The target is the molybdopterin synthase sulfur carrier subunit from Planctomycetota: MIRVEFYGIARARAGVAQVDIEAATLGAAVNLLGQKFPDLASECFQGQQLRSGYLANINGQQFTTDASHQLLDGDNLLILSADAGG

The starting binder is a nanobody: QVQLVESGGGLVQAGGSLRLSCTASGRTSSILVMAWFRQAPGKERDRVSAIIVSVGYPWYHDSVKGRFTISRDNAKNTVYLQMNSLKPEDTAVYYCAASSGLRVPYPEDYDYWGQGTQVTVSS

The two are predicted to dock like this:
């Protein structure tokens, strides 16, 4: 079970702050999230990839855009805008 | 070309509190994570806490969970570390660090470093 948390534009398009899913890779998670949230998919995803301008972060420790990146049970997956508020 | 300036270190008795500050200046728009590391004499520099700058998502090493709180003031480009219930083993030089890269768990993943501020906790 992966806890997905949405921030910024992704949160607005998903319409919820978080959701739990079963996925073994980032690409599988993106695919499932796109099926659940069509507005999120159209703005933030292309296929199993995040669009340019978005990043994933795992457990607050590692950023990634790699669809093959492995997800482990109990992971927190953050979906973020790549632009820093600054 | 980012500069980091720490403040707030000092001497405190066990059970006490300190608040560290780190202000970033220069070309800060590419920074993804700001973190606090600490290094005691003879030890490696270890990551104590971190924050994802854009969203304020915190991370804590297990040894400080529940005692330390990291936060960010967007208007001031400043990250704080509130350290409560301090113990002698918290004694170290604390360093602020910043990364624009995707990997962030280790010191070599950080591009910019402050000068360090000493925290000493007496028993």
């Amino acid at each position: 079970m992966i806890r997905v948390e949405f921030y910024g534009i992704a949160r607005a398009r998903a319409g919820v702050a978080q959701v739990d899913i079963e996925a073994a890779t980032l690409g599988a998670a993106v695919n499932l999230l796109g099926q659940k949230f069509p507005d999120l998919a159209s703005e933030c995803f292309q296929g199993q990839q995040l669009r340019s301008g978005y990043l994933a972060n795992i457990n607050g420790q590692q950023f990634t855009t790699d669809a093959s990146h492995q997800l482990l049970d109990g992971d927190n997956l953050l979906i973020l805008s790549a632009d820093a508020g600054g | 070309q980012v500069q980091l300036v720490e403040s707030g270190g000092g001497l405190v008795q066990a059970g006490g509190s300190l608040r560290l500050s780190c202000t970033a200046s220069g070309r800060t728009s590419s920074i993804l994570v700001m973190a606090w590391f600490r290094q005691a004499p003879g030890k490696e520099r270890d990551r104590v806490s971190a924050i994802i700058v854009s969203v304020g998502y915190p991370w804590y090493h297990d040894s400080v969970k529940g005692r330390f709180t990291i936060s960010r003031d967007n208007a001031k480009n400043t990250v704080y570390l509130q350290m409560n219930s301090l113990k002698p083993e918290d004694t170290a030089v604390y360093y602020c660090a910043a990364s624009s890269g995707l990997r962030v768990p280790y010191p070599e993943d950080y591009d910019y470093w402050g000068q360090g501020t000493q925290v000493t906790v007496s028993s």

The site spans target strand residues E5, Y7, L55, N57, Q61 to F63, N76, L78 and L80, plus nearby loops. The binder's CDR1 and CDR3 meet around target F63, while CDR2 lies across Y7, L78 and L80. Numbering runs sequentially along each chain, and mutations are always in the binder. All structures and effects here are computed predictions, and real binding may differ.

Q: What do S29M in CDR1 and Y57N in CDR2 do together?

A: The pair is predicted to bind far worse. Binder S29 only grazes target A84, but Y57 rests on target G60 and L78 and hydrogen-bonds to N76. The mutant has no reliable pose. Losing the ring is the likelier cause, though this round cannot separate the mutations.

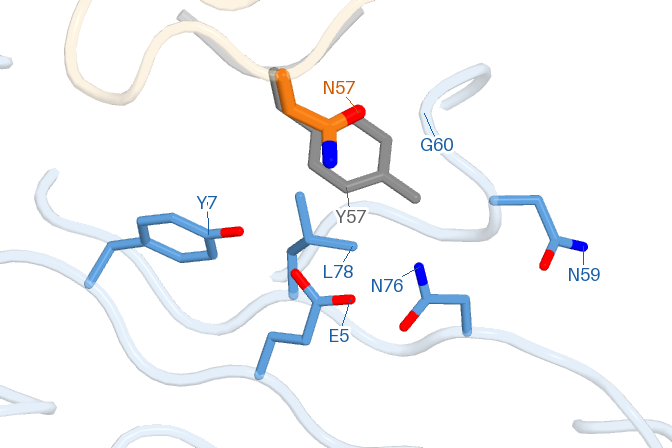
Y57N near target G60, N76 and L78, with the old side chain gray, the new one orange and target residues blue. These views use one predicted model apiece and draw its polar contacts as dashes; only those that persist from model to model count as bonds in the text.

Q: How does S54N in CDR2 fare?

A: Predicted binding is about the same. Serine skims target S81 and A84, whereas asparagine hydrogen-bonds to the backbone of S81 and D83 and leans on A84. Hydrophobic contacts with target L55 and L80 disappear, perhaps cancelling the gain.

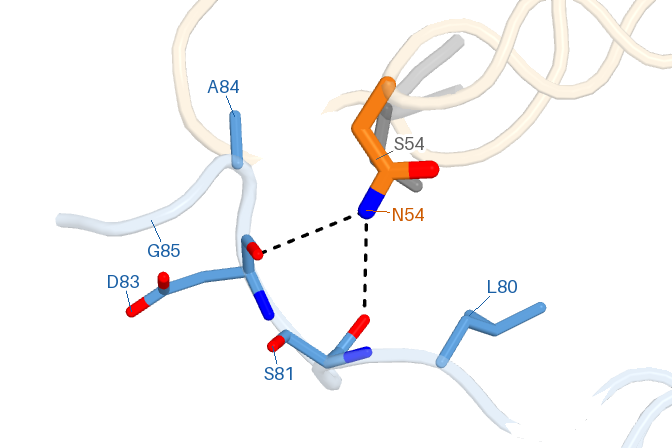
S54N beside target S81, D83 and A84.

Q: What about I31G in CDR1?

A: Again, predicted binding hardly changes. Neither residue makes lasting contact with the target, so the side chain seems dispensable, although binder L32 and I52 each lose a contact.

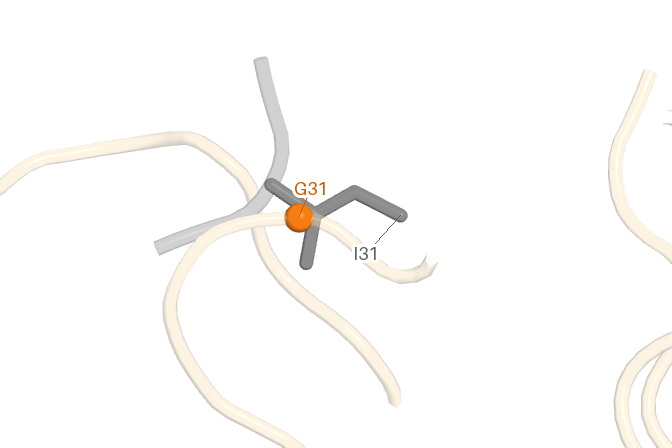
I31G, with no target residue close enough to draw.

Q: What happens with L32R, next door?

A: It is predicted to bind about as well as the start. Leucine touches target L55 and F63. Arginine keeps F63 and trades L55 for a hydrogen bond to the backbone of target A82, apparently an even exchange.

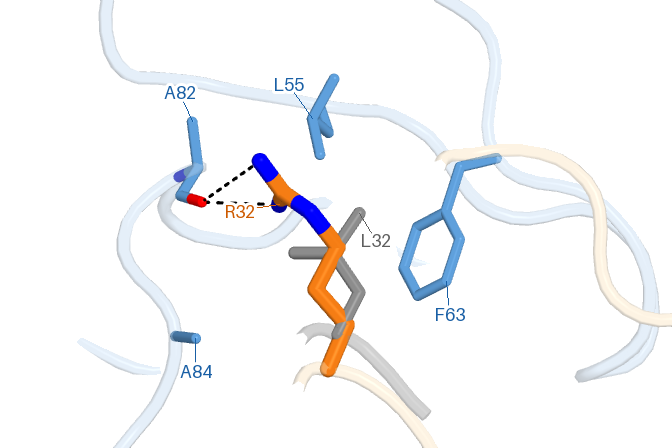
L32R among target L55, F63 and A82.

Q: And L32A in CDR1 with L102H in CDR3?

A: Predicted binding stays level. Alanine loses target L55 and F63. Histidine touches both, but lacks the backbone hydrogen bond that L102 makes with F63. Elsewhere, binder framework residue R47 bonds to the backbone of target Q61, and binder W59 and V104 reach target G60 and F63. Gains may offset losses, and the start remains the running best.

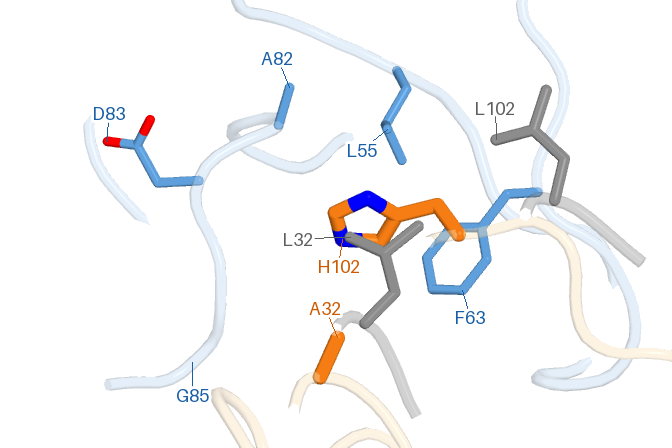
L102H and L32A near target L55 and F63.

Q: What does Y57M do on its own?

A: It is predicted to bind far worse, with no dependable pose. Methionine is hydrophobic but cannot replace tyrosine's hydrogen bond to target N76. With the asparagine result, this suggests the position needs both reach and a polar tip.

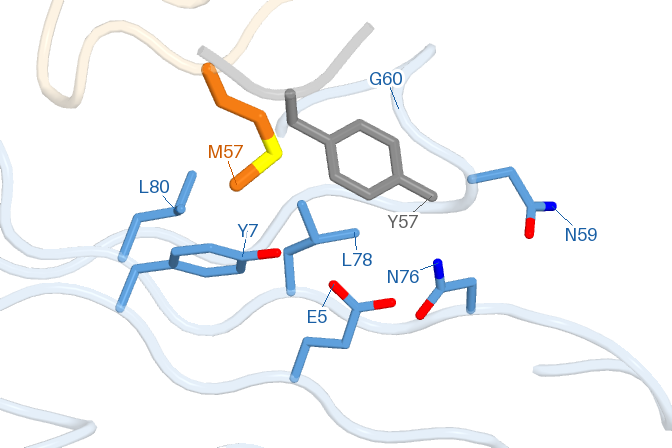
Y57M near target G60, N76 and L78.

Q: How does I52N in CDR2 compare?

A: The prediction is far worse binding, and no pose is trustworthy. Isoleucine sits against target N57, F63 and L80, a largely nonpolar patch that probably suits a polar amide poorly.

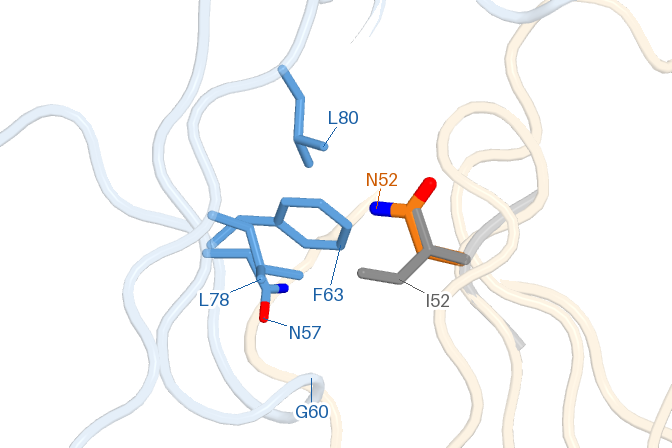
I52N laid onto the earlier design's pose, near target N57, F63 and L80.

Q: And I52Y at the same spot?

A: This too is predicted to bind far worse, without a credible pose. Tyrosine offers nonpolar surface, but may be too bulky for the space beside target N57 and F63. Both results point to a need for a compact hydrophobic side chain.

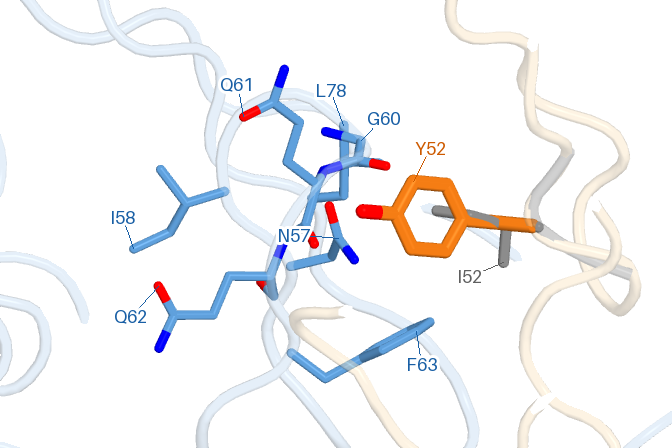
I52Y laid onto the earlier design's pose, near target N57, Q61 and F63.

Q: What follows from P105Q in CDR3?

A: The mutant is predicted to bind far better and becomes the running best. Proline only brushes target Q61, and glutamine has no stable contact. Binder R47 gains a bond to the backbone of target Q61, and binder W59 and V104 reach target G60 and F63, while binder L32 leaves L55 and F63. The same gains bring no predicted benefit with L32A and L102H, so contacts alone do not explain this result. Removing proline's backbone constraint may let CDR3 settle more comfortably.

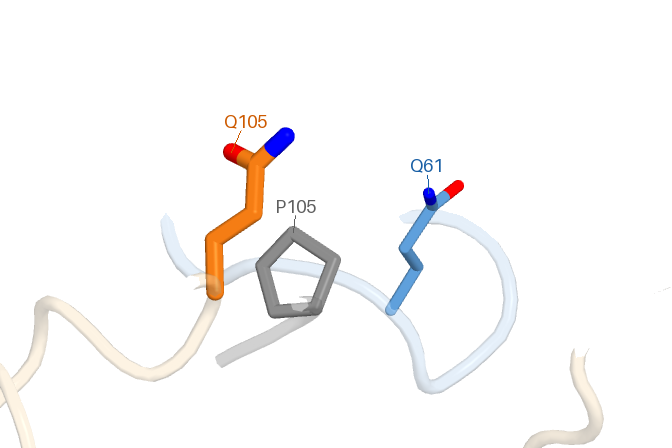
P105Q beside target Q61.

Q: What does L32R do with Q105 in place?

A: Here it is predicted to bind worse and is dropped. Leucine now rests on target A84, and arginine goes to F63 instead. CDR3 regains contacts with target F63 and Q61, but binder R47 loses its bond to Q61 and binder W59 leaves target G60. The effect of arginine seems to depend on its surroundings.

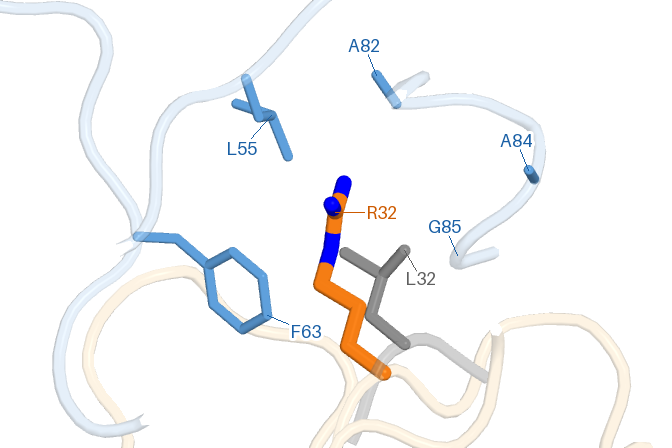
L32R near target F63 and A84.

Q: How does V55Y in CDR2 turn out?

A: It is predicted to bind far worse than the running best. Valine touches target Y7, while tyrosine adds L80 and a hydrogen bond to the S81 backbone. However, binder R47 loses target Q61 and binder V104 loses target F63. The large ring may gain local contacts at the expense of the overall fit.

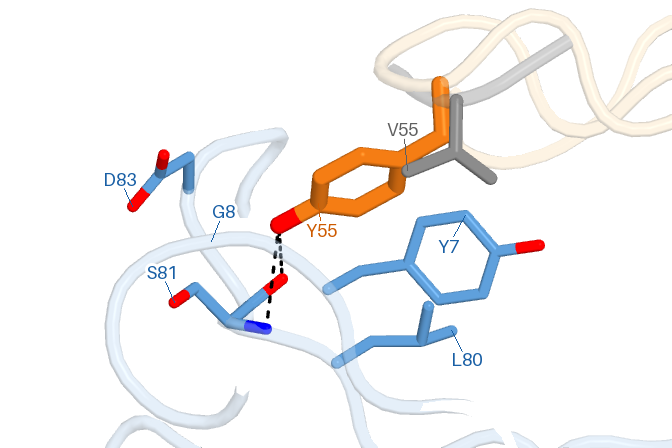
V55Y against target Y7, L80 and S81.

Q: What is the effect of Y57R?

A: Predicted binding improves, and the running best now carries Q105 and R57. Tyrosine contacts target N59, G60, N76 and L78. Arginine keeps L78 and forms a salt bridge with target E5. The pose shifts, with binder R47 bonding to the backbone of target G60 instead of Q61, and binder W59 moving from target Q61 to N59. Arginine has both length and a polar tip, which plausibly sets it apart from asparagine and methionine.

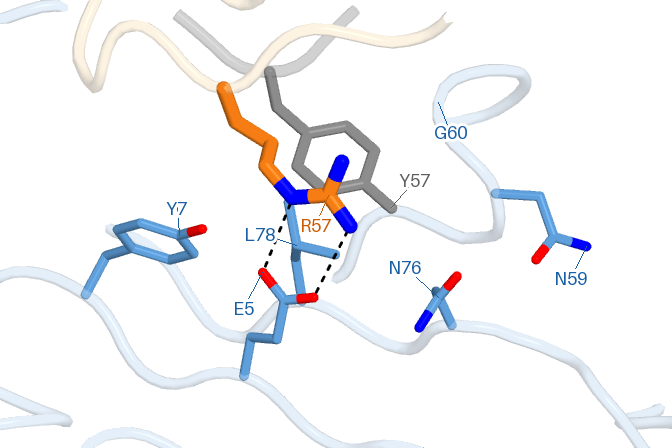
Y57R near target E5, N76 and L78.

Q: What comes of pairing L32R with R103S in CDR3?

A: The pair is predicted to bind better, and both mutations join the running best. Binder position 32 touches target F63 before and after. Binder R103 only skirts target Q61 and Q62, whereas serine hydrogen-bonds to Q62, and binder L102 adds a backbone bond to it as well. A small polar residue may let the loop approach more closely, but R103S is never tested alone, so the credit stays shared.

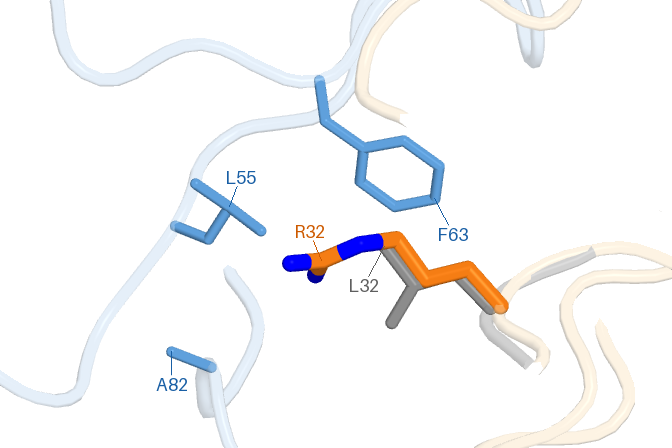
L32R near target L55, F63 and A82.

Q: Where does S54K lead?

A: Predicted binding is essentially unchanged, so serine stays. The contact moves from target A84 to D83, but lysine forms no salt bridge with that acid. As with asparagine, this position appears tolerant.

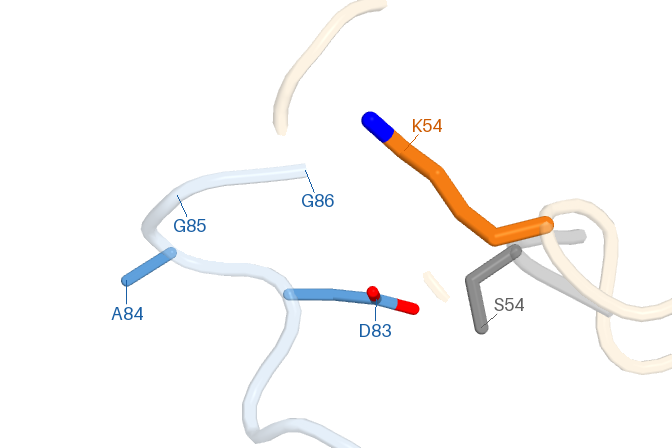
S54K beside target D83 and A84.

Q: What does L102N change?

A: Very little in predicted binding, and leucine is retained. Asparagine keeps the backbone hydrogen bonds to target Q62 and F63 and still lies against F63, while binder S54 loses target A84. The main chain probably matters more here than the side chain.

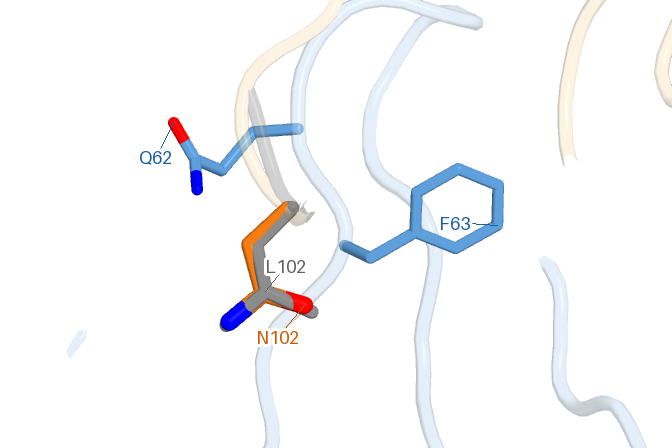
L102N beside target Q62 and F63.

Q: How does V55N fare?

A: It is predicted to bind worse, so valine stays. In this design valine touches target Y7 and L80. Asparagine keeps only Y7, and binder I52 loses target N57. Taken with tyrosine, this suggests that the patch prefers a small nonpolar group.

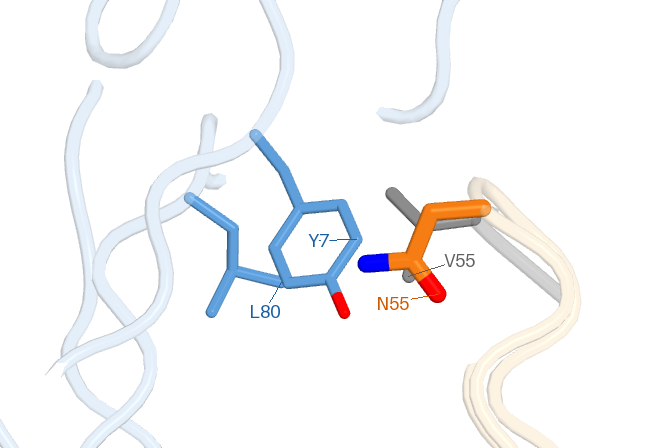
V55N near target Y7 and L80.

The best design overall carries L32R, Y57R, R103S and P105Q. It has a confidently modelled interface and is predicted to bind far better than the start: QVQLVESGGGLVQAGGSLRLSCTASGRTSSIRVMAWFRQAPGKERDRVSAIIVSVGRPWYHDSVKGRFTISRDNAKNTVYLQMNSLKPEDTAVYYCAASSGLSVQYPEDYDYWGQGTQVTVSS

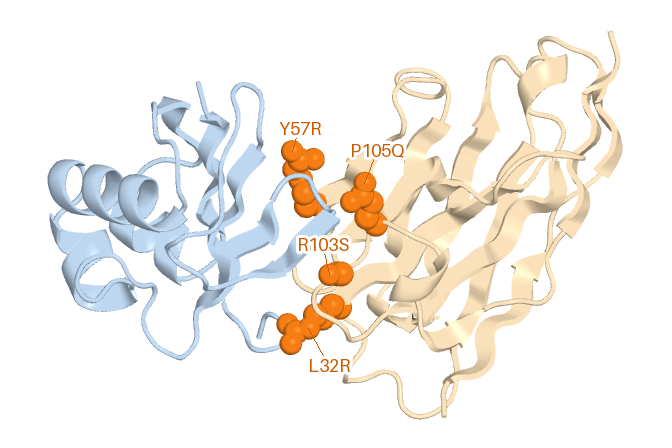
The final complex, with the target pale blue, the binder pale orange and side chains that differ from the start as orange spheres.

For this target, the predictions favor compact hydrophobic side chains at binder positions 52 and 55, with isoleucine against target N57 and F63 and valine against Y7 and L80. Binder position 57 does best with a long, polar-tipped residue, especially arginine, which covers target L78 and pairs with E5. Binder W59 and R47 hold the area around target G60, and binder R32, V33, L102 and V104 surround target F63, though of these only 32 and 102 are varied.

In CDR3, the predictions favor backbone hydrogen bonds along target Q61 to F63, glutamine over proline at 105, and serine at 103 when paired with R32. Binder positions 31, 54 and 102 tolerate the substitutions tried. The changes to avoid are asparagine or tyrosine at 52 and 55, methionine and probably asparagine at 57, and local contacts gained at the cost of the wider fit.